Biochemist: The target is the nucleoid-associated protein LA_4332 from Leptospiraceae, and the binder is a nanobody.

Target sequence: MFDKIKNFSEILSNMGSFREKMEEVKKRIASIRVVGDAGAGMVTVTASGEGQITNVFINKQLFDADDNKMLEDLVMAATNDALKKAKEATAYEFQSASGGLDFSEISKMFGGKFG

Starting design: EVQLVESGGGLVQAGDSLRLSCTASGRSISRSAMAWFRQAPGKEREFVSVIFTINGLADYADSVRGRFSISADSAKNTVYLQMNSLKPEDTAVYYCAVRLSLYIGPGDVERTMEHWGQGTQVTVSS

Co-folded model of the target and the binder:
């Protein structure tokens, strides 16, 4: 029983440290920038590590082609590419910051707010 | 293997302009993050500017915003830094750097960079 009480007290004192570390990781993730593209750069989409789209570029040649379906398909592909890259970069940052700890366990402790 | 060679440095007067070039060999920079850094004597190397070569999106250190302009010519495998309204405090060795992916990592641009040039000296006299 005393060992569990001692472990509980240690967990409580470490929760402040986890919160501070996770806030730092969130700030670092917000600074990540990736570019997804489609059509060999005809459409590019820039995303943050938080998954927010911050820029969309469409080459004027796509408007000259007057093909709405092709434009829509390229925008979708570039957006999905950007989101995939952002997810991968974010996952890598969490893994590096956690020192290889199971992020699923950490996320459960905070109600999934980090994952 | 990527090599970066800077050029265009020199001695100029305050208020003058210079254009630096950085030419890459070995790999295409068309899908890259490229950046300029500078190191003044006795100081730490500092970020100047970064560009995503695929779309031309760029950012700048506050100390140079409005005076410096970064651009890329993927056909020539070259990135440029146009430096206008130069000041004595711009005196430094200027370094070009690249990450061969469309990614800028957390914290700072410097840690993102994979390959570095040898630098070119810029000296701005009063």
């Amino acid at each position: 029983m005393f060992d569990k009480i001692k472990n509980f007290s240690e967990i409580l004192s470490n929760m402040g440290s986890f919160r501070e570390k996770m806030e730092e990781v969130k700030k670092r993730i917000a600074s990540i920038r990736v570019v997804g593209d489609a059509g060999a750069g005809m459409v590019t989409v820039t995303a943050s590590g938080e998954g927010q789209i911050t820029n969309v570029f469409i080459n004027k040649q796509l408007f000259d082609a007057d093909d709405n379906k092709m434009l829509e398909d390229l925008v979708m592909a570039a957006t999905n590419d950007a989101l995939k890259k952002a997810k991968e970069a974010t996952a890598y940052e969490f893994q590096s910051a956690s020192g290889g700890l199971d992020f699923s366990e950490i996320s459960k402790m905070f109600g999934g707010k980090f994952g | 293997e990527v090599q970066l060679v800077e050029s265009g440095g020199g001695l100029v007067q305050a208020g003058d302009s210079l254009r630096l070039s950085c030419t890459a060999s070995g790999r295409s920079i068309s899908r890259s993050a490229m950046a300029w850094f500078r190191q003044a004597p006795g100081k730490e190397r500092e970020f100047v500017s970064v560009i995503f070569t695929i779309n031309g999106l760029a950012d700048y250190a506050d100390s140079v915003r409005g005076r410096f302009s970064i651009s890329a010519d993927s056909a020539k495998n070259t990135v440029y830094l146009q430096m206008n309204s130069l000041k004595p405090e711009d005196t430094a060795v200027y370094y070009c750097a690249v990450r061969l992916s469309l990614y800028i990592g957390p914290g700072d641009v410097e840690r993102t960079m994979e390959h570095w040039g040898q630098g070119t000296q810029v000296t701005v006299s009063s």

How does this design sit on the target?

Structural biologist: The structures and binding effects are all computed, not measured, and may be mistaken. Numbering is sequential along each chain, with no antibody scheme.

CDR3 runs along a target strand, its L102 and I104 making backbone hydrogen bonds with target V35 and R33. Binder Y103 rests against target I32, V34 and A89, binder P106 against target R28, I32 and E93, and the backbone of binder G107 bonds to target S31. In CDR2, F52, I54, N55 and L57 cover the target's strands around V35, D37, T44 and T46. In CDR1, R31 forms a salt bridge with target D37.

Biochemist: After P106E+G107S, is the binder predicted to attach better?

Structural biologist: No, it is predicted to attach far less well. The proline's packing and the glycine's bond to target S31 give way to an uncertain placement. Both mutations alter the backbone shapes CDR3 can adopt, but this variant cannot separate their effects.

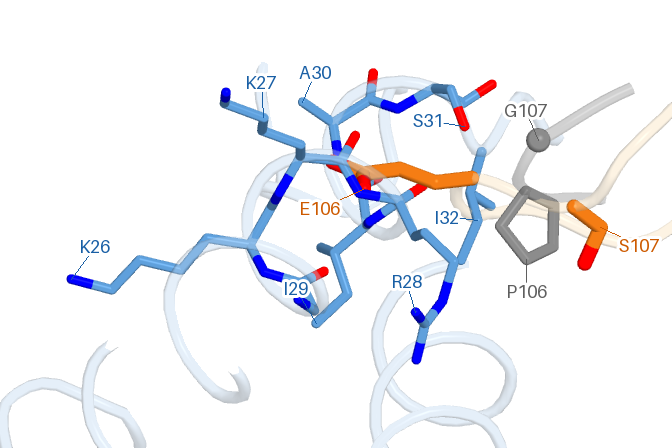
P106E+G107S is overlaid on the earlier pose near target R28, S31 and I32, with old side chains gray, new ones orange and target residues blue. Throughout, dashed lines are the polar contacts of just the one model drawn; the discussion ignores those that don't recur across predictions.

Biochemist: Does P106E alone strengthen the modelled hold on the target?

Structural biologist: No, predicted binding gets much weaker, and no reliable pose emerges. Proline stiffens the loop and offers target I32 a nonpolar ring. In this loop, a flexible, charged glutamate apparently cannot stand in for it.

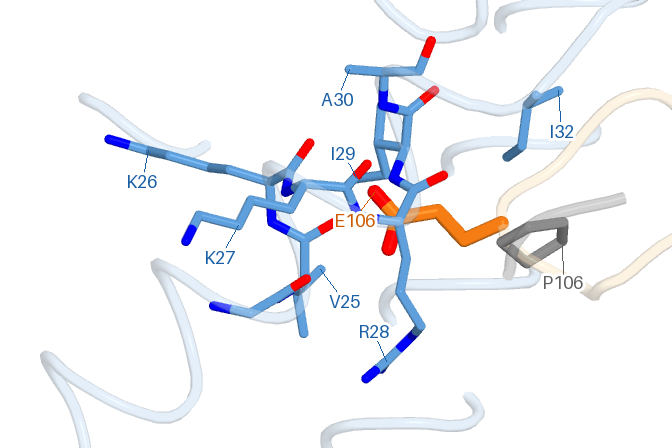
P106E is overlaid on the earlier pose near target R28 and I32.

Biochemist: Does G105I strengthen predicted binding?

Structural biologist: No, computed binding gets weaker. The glycine only grazes target S31 and I32, and the isoleucine variant has no dependable placement, so contacts cannot explain the loss.

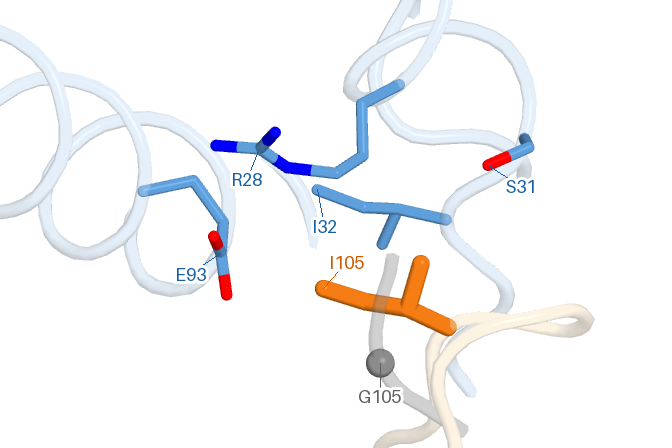
G105I is shown with target R28, S31, I32 and E93.

Biochemist: With R31K, is the binder expected to attach better?

Structural biologist: No, it is expected to attach less well. The arginine pairs with target D37, though it lies near the like charge of target K85. Lysine keeps the charge, yet the pose becomes uncertain, suggesting that arginine's reach or forked tip matters.

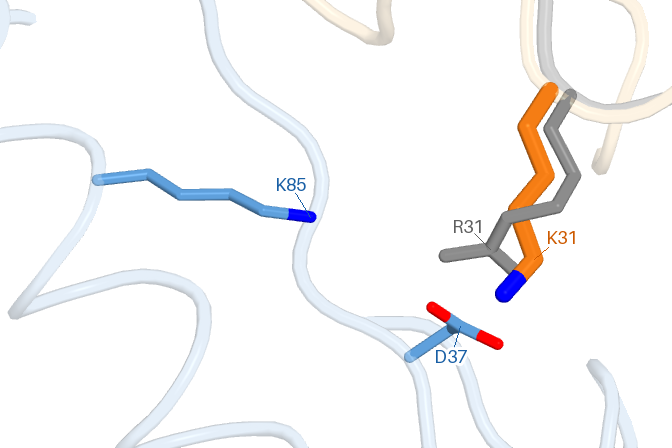
R31K is shown with target D37 and K85.

Biochemist: Does A33T tighten the predicted hold?

Structural biologist: Yes, it strengthens predicted binding, and this variant becomes the current lead. Neither alanine nor threonine at this CDR1 position touches the target consistently, so the gain has no direct contact explanation. An effect on the binder's own loops is possible.

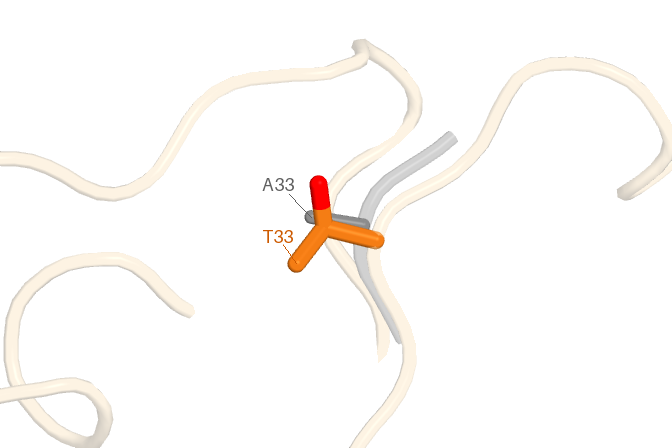
A33T is shown with no target residue close enough to draw.

Biochemist: On that lead, does G105I strengthen computed binding?

Structural biologist: No, predicted binding gets weaker. Where glycine skims the surface, isoleucine packs against target I32. Relative to the lead, binder Y103 gains contact with target A89 and a hydrogen bond to E93, and binder D108 pairs with target R28. Binder R31 also moves clear of target K85. However, binder P106 loses target R28 and binder L57 loses target N55, so the rearrangement may cost more than it returns.

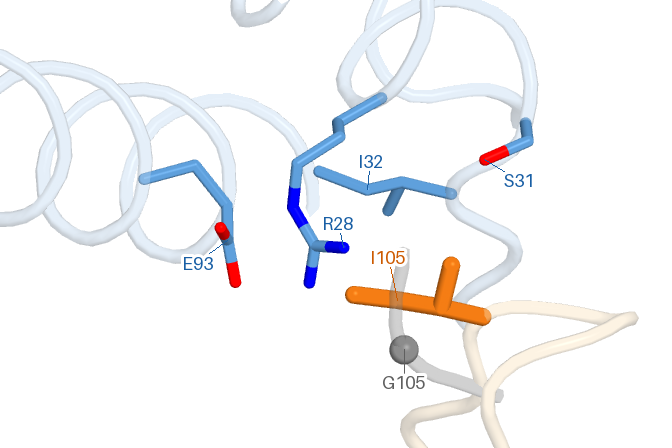
G105I is shown beside target R28, S31, I32 and E93.

Biochemist: With T33 in place, is P106E+G107S predicted to improve attachment?

Structural biologist: No, modelled attachment is far poorer. No trustworthy arrangement replaces the proline's packing and the glycine's backbone bond, so T33 does not appear to make this pair tolerable.

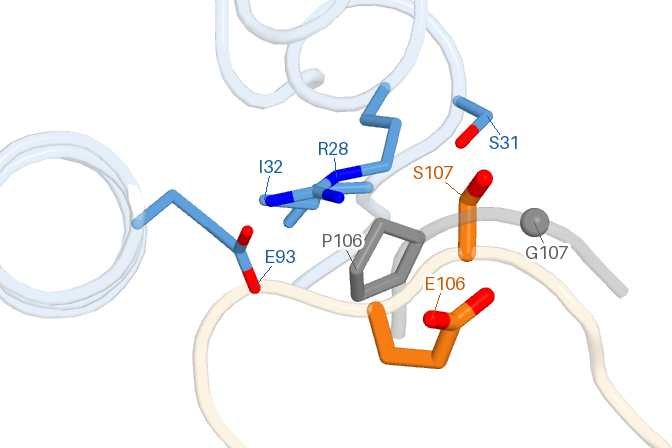
P106E+G107S is overlaid on the earlier pose near target R28, S31, I32 and E93.

Biochemist: Does P106E by itself strengthen this lead's predicted hold?

Structural biologist: No, computed binding gets much weaker. Without the proline against target R28, I32 and E93, the placement is again doubtful, even with binder G107 retained.

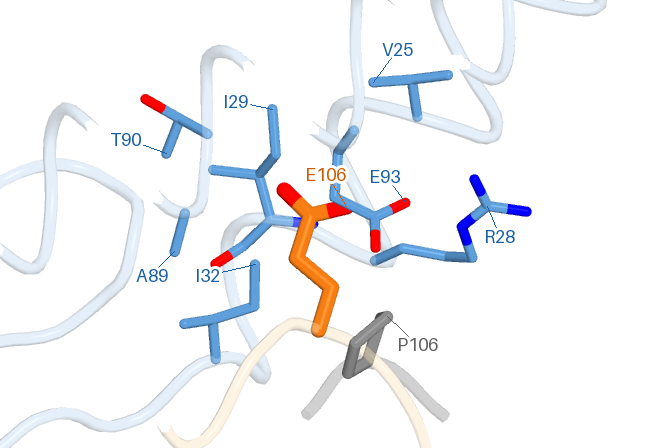
P106E is overlaid on the earlier pose near target R28, I32 and E93.

Biochemist: Does G105H strengthen modelled binding?

Structural biologist: No, predicted binding gets far weaker. Glycine lightly brushes target S31 and I32, while histidine leaves the complex unresolved. Its bulky ring may be hard to accommodate in this loop shape.

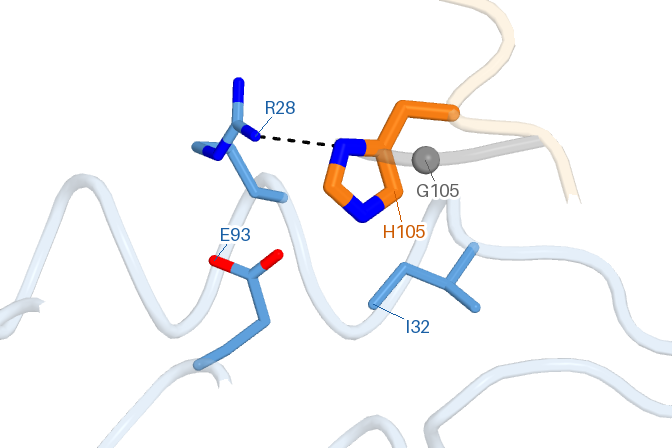
G105H is shown with target R28, I32 and E93.

Biochemist: After G105I+P106E, is the binder expected to attach better?

Structural biologist: Yes, it is predicted to attach better, and both mutations join A33T in the current lead. Binder I105 now leans on target R28 and S31, taking over part of the proline's role. Binder E106 makes a backbone hydrogen bond with target S31 and lies along target R33, forming a salt bridge with it. Binder Y103 gains target A89 and a hydrogen bond to E93, although binder R111 comes near the like charge of target R28.

Each mutation alone weakens predicted binding on the same background, so they appear to cooperate. Removing proline may let the loop reshape, with isoleucine supplying the packing and glutamate reaching a positive partner.

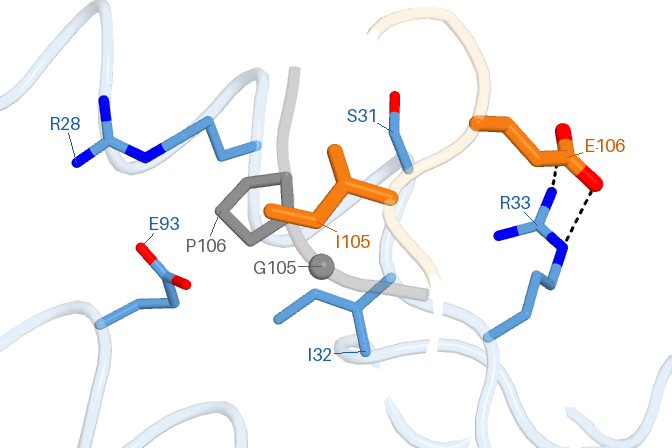
G105I+P106E is shown near target R28, S31 and R33, with the old binder laid onto the new pose.

Biochemist: Does F52L+E106P strengthen the computed hold?

Structural biologist: No, predicted binding gets much weaker, with no convincing pose. The variant removes both the aromatic ring against target V35 and the glutamate paired with target R33. Proline beside I105 is already disfavored, so the cost of F52L itself is unclear.

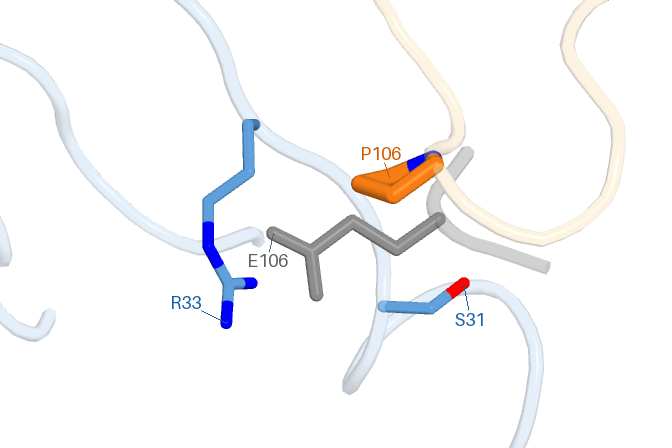
E106P is shown with target S31 and R33.

Biochemist: Does L102Y strengthen predicted binding?

Structural biologist: No, modelled binding gets far weaker. Leucine sits against target V35 and shares a backbone hydrogen bond with it. Tyrosine instead reaches target V34 and K85 and bonds to E88. Binder I54 trades target T44 for V35, while binder L57 and I104 lose their packing against target N55 and R33. The larger ring seems to disturb the strand pairing and its surroundings.

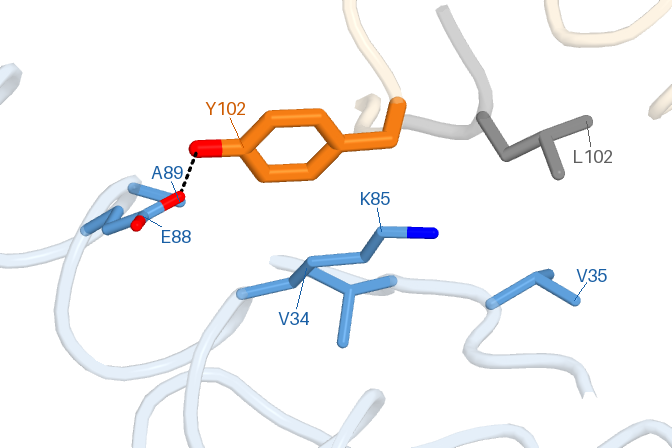
L102Y is shown with target V34, V35, K85 and E88.

Biochemist: With E106P+R111K, is attachment predicted to improve?

Structural biologist: No, the binder is predicted to attach far less well. Proline still touches target S31 and R33 but lacks the glutamate's backbone bond and salt bridge. Binder K111 makes no lasting contact, giving up arginine's salt bridge with target E93 along with its closeness to target R28. Binder D108 gains a salt bridge with R28, apparently too little to compensate. Losing E106 probably explains at least part of the drop.

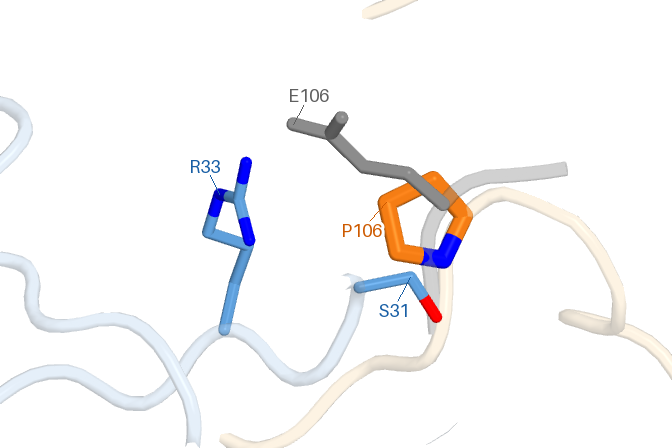
E106P is shown beside target S31 and R33.

Biochemist: Does L102I+Y103W tighten the modelled hold?

Structural biologist: No, predicted binding gets much weaker, and the binder cannot be placed reliably. In the lead, L102 pairs with target V35, while Y103 nestles against target I32, V34 and A89 and bonds to E93. Branching near the backbone or a larger ring could spoil that fit, and either mutation may be responsible.

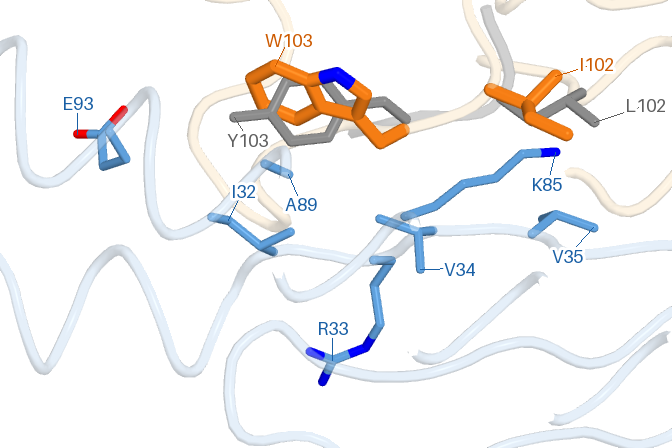
L102I+Y103W is shown with target I32, V34, V35, A89 and E93.

Biochemist: Does I54D+I104K strengthen computed binding?

Structural biologist: No, predicted binding gets far weaker, and the pose is uncertain. Binder I54 ordinarily rests against target D37, G41 and T44, and binder I104 lies along target R33. The mutations would put an acid near D37 and a base near R33, so repulsion is plausible at either site.

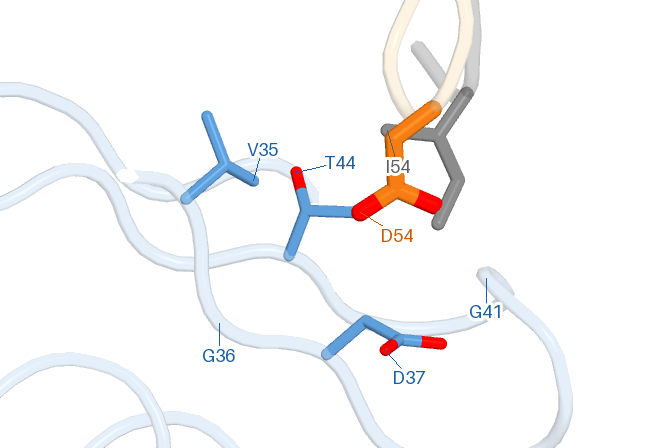
I54D is overlaid on the earlier pose near target D37, G41 and T44.

Biochemist: After Y103F, is the binder expected to attach better?

Structural biologist: No, predicted attachment is about as before, and the current lead keeps tyrosine. Phenylalanine preserves the packing against target I32, V34 and A89 but loses the hydrogen bond to target E93. The ring therefore seems to matter more than the hydroxyl.

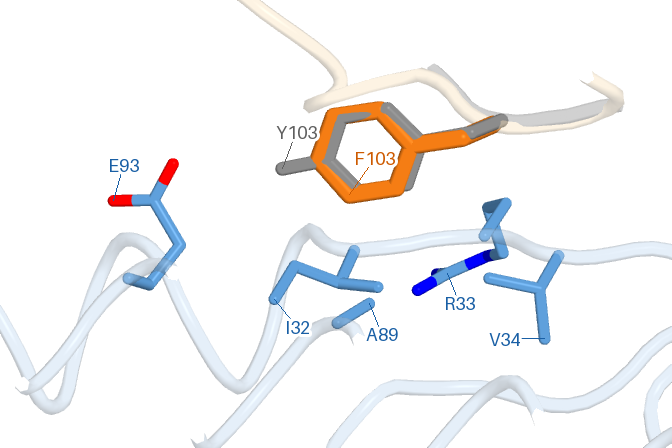
Y103F is shown with target I32, V34, A89 and E93.

Biochemist: Does G107S+R111Q strengthen the predicted hold?

Structural biologist: Yes, it strengthens predicted binding, and both mutations enter the current lead. In the reshaped loop, G107 has no consistent contact, whereas serine bonds to target S31 through both backbone and side chain. Neutral Q111 gives up the salt bridge with target E93 but removes a positive charge near target R28, which now pairs with binder D108. Added hydrogen bonding and reduced repulsion could both contribute, and neither mutation is isolated.

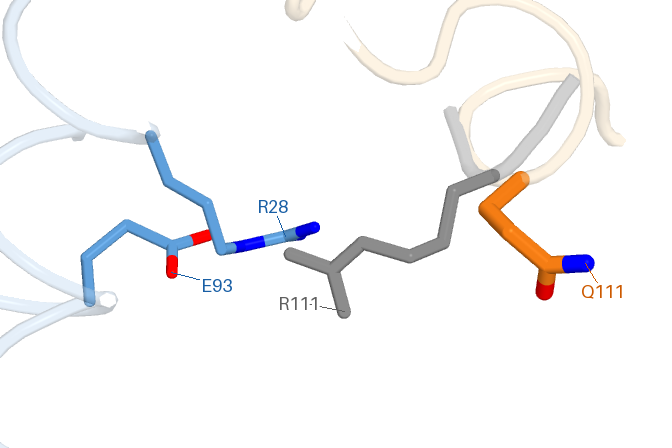
R111Q is shown with target R28 and E93.

Biochemist: Does I54T+I105L strengthen modelled binding?

Structural biologist: No, predicted binding gets much weaker. The smaller, polar T54 only grazes target V35, abandoning isoleucine's contacts with target D37, G41 and T44. Binder L105 touches target S31 and I32 as well as R28, but binder D108 loses its salt bridge with R28. Either loss could account for the drop.

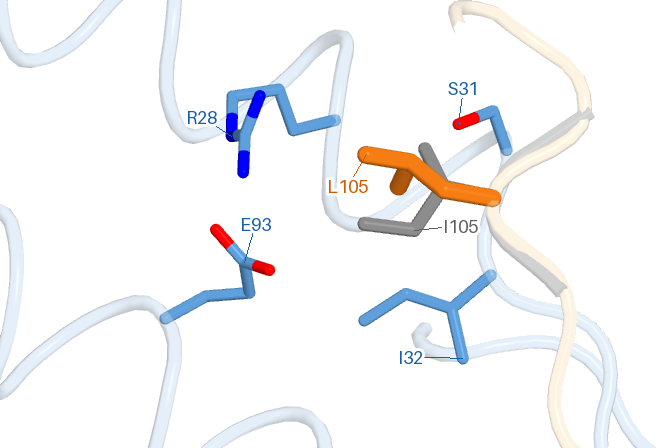
I105L is shown with target R28, S31, I32 and E93.

Biochemist: Which design comes out best overall?

Structural biologist: The one carrying A33T+G105I+P106E+G107S+R111Q. It is predicted to bind far better than the starting design, and its interface is modelled with confidence.

Final design: EVQLVESGGGLVQAGDSLRLSCTASGRSISRSTMAWFRQAPGKEREFVSVIFTINGLADYADSVRGRFSISADSAKNTVYLQMNSLKPEDTAVYYCAVRLSLYIIESDVEQTMEHWGQGTQVTVSS

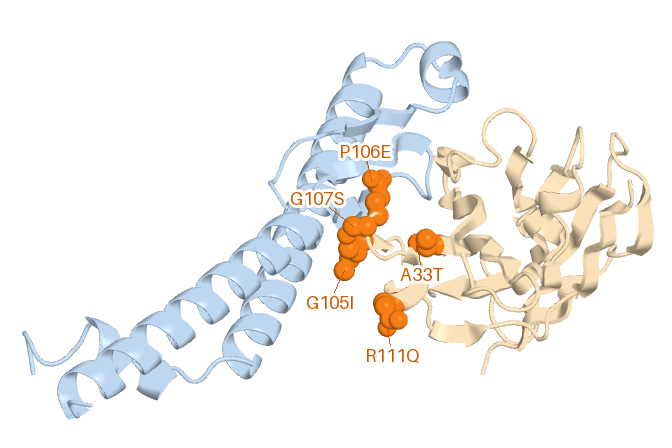
The whole final complex shows the target in pale blue and the binder in pale orange, with side chains that differ from the start as orange spheres.

Biochemist: What does this target want from a binder?

Structural biologist: The predictions favor a CDR3 that pairs its backbone with target V35, R33 and S31 through binder positions 102, 104 and 106. They favor leucine at 102 and a tyrosine or phenylalanine ring at 103, against target V34 and A89. Binder I105 and E106 work as a pair, one packing against target R28 and the other forming a salt bridge with target R33. In that setting, serine at 107 together with neutral glutamine at 111 is preferred, with binder D108 meeting target R28.

Outside CDR3, they favor arginine at binder position 31 for target D37, and threonine at 33 for reasons the contacts leave open. The best design also keeps nonpolar F52 and I54 against the target's strands, and binder N55 bonded to target T44.

The predictions argue against tyrosine at 102, lysine at 31, a bulky residue at 105 beside P106, and E106 without I105. Polar replacements at 54, lysine at 104 and tryptophan at 103 are also suspect, though each appears only alongside another mutation. New side-chain contacts seem a poor trade when they cost the backbone pairing along the target's strand.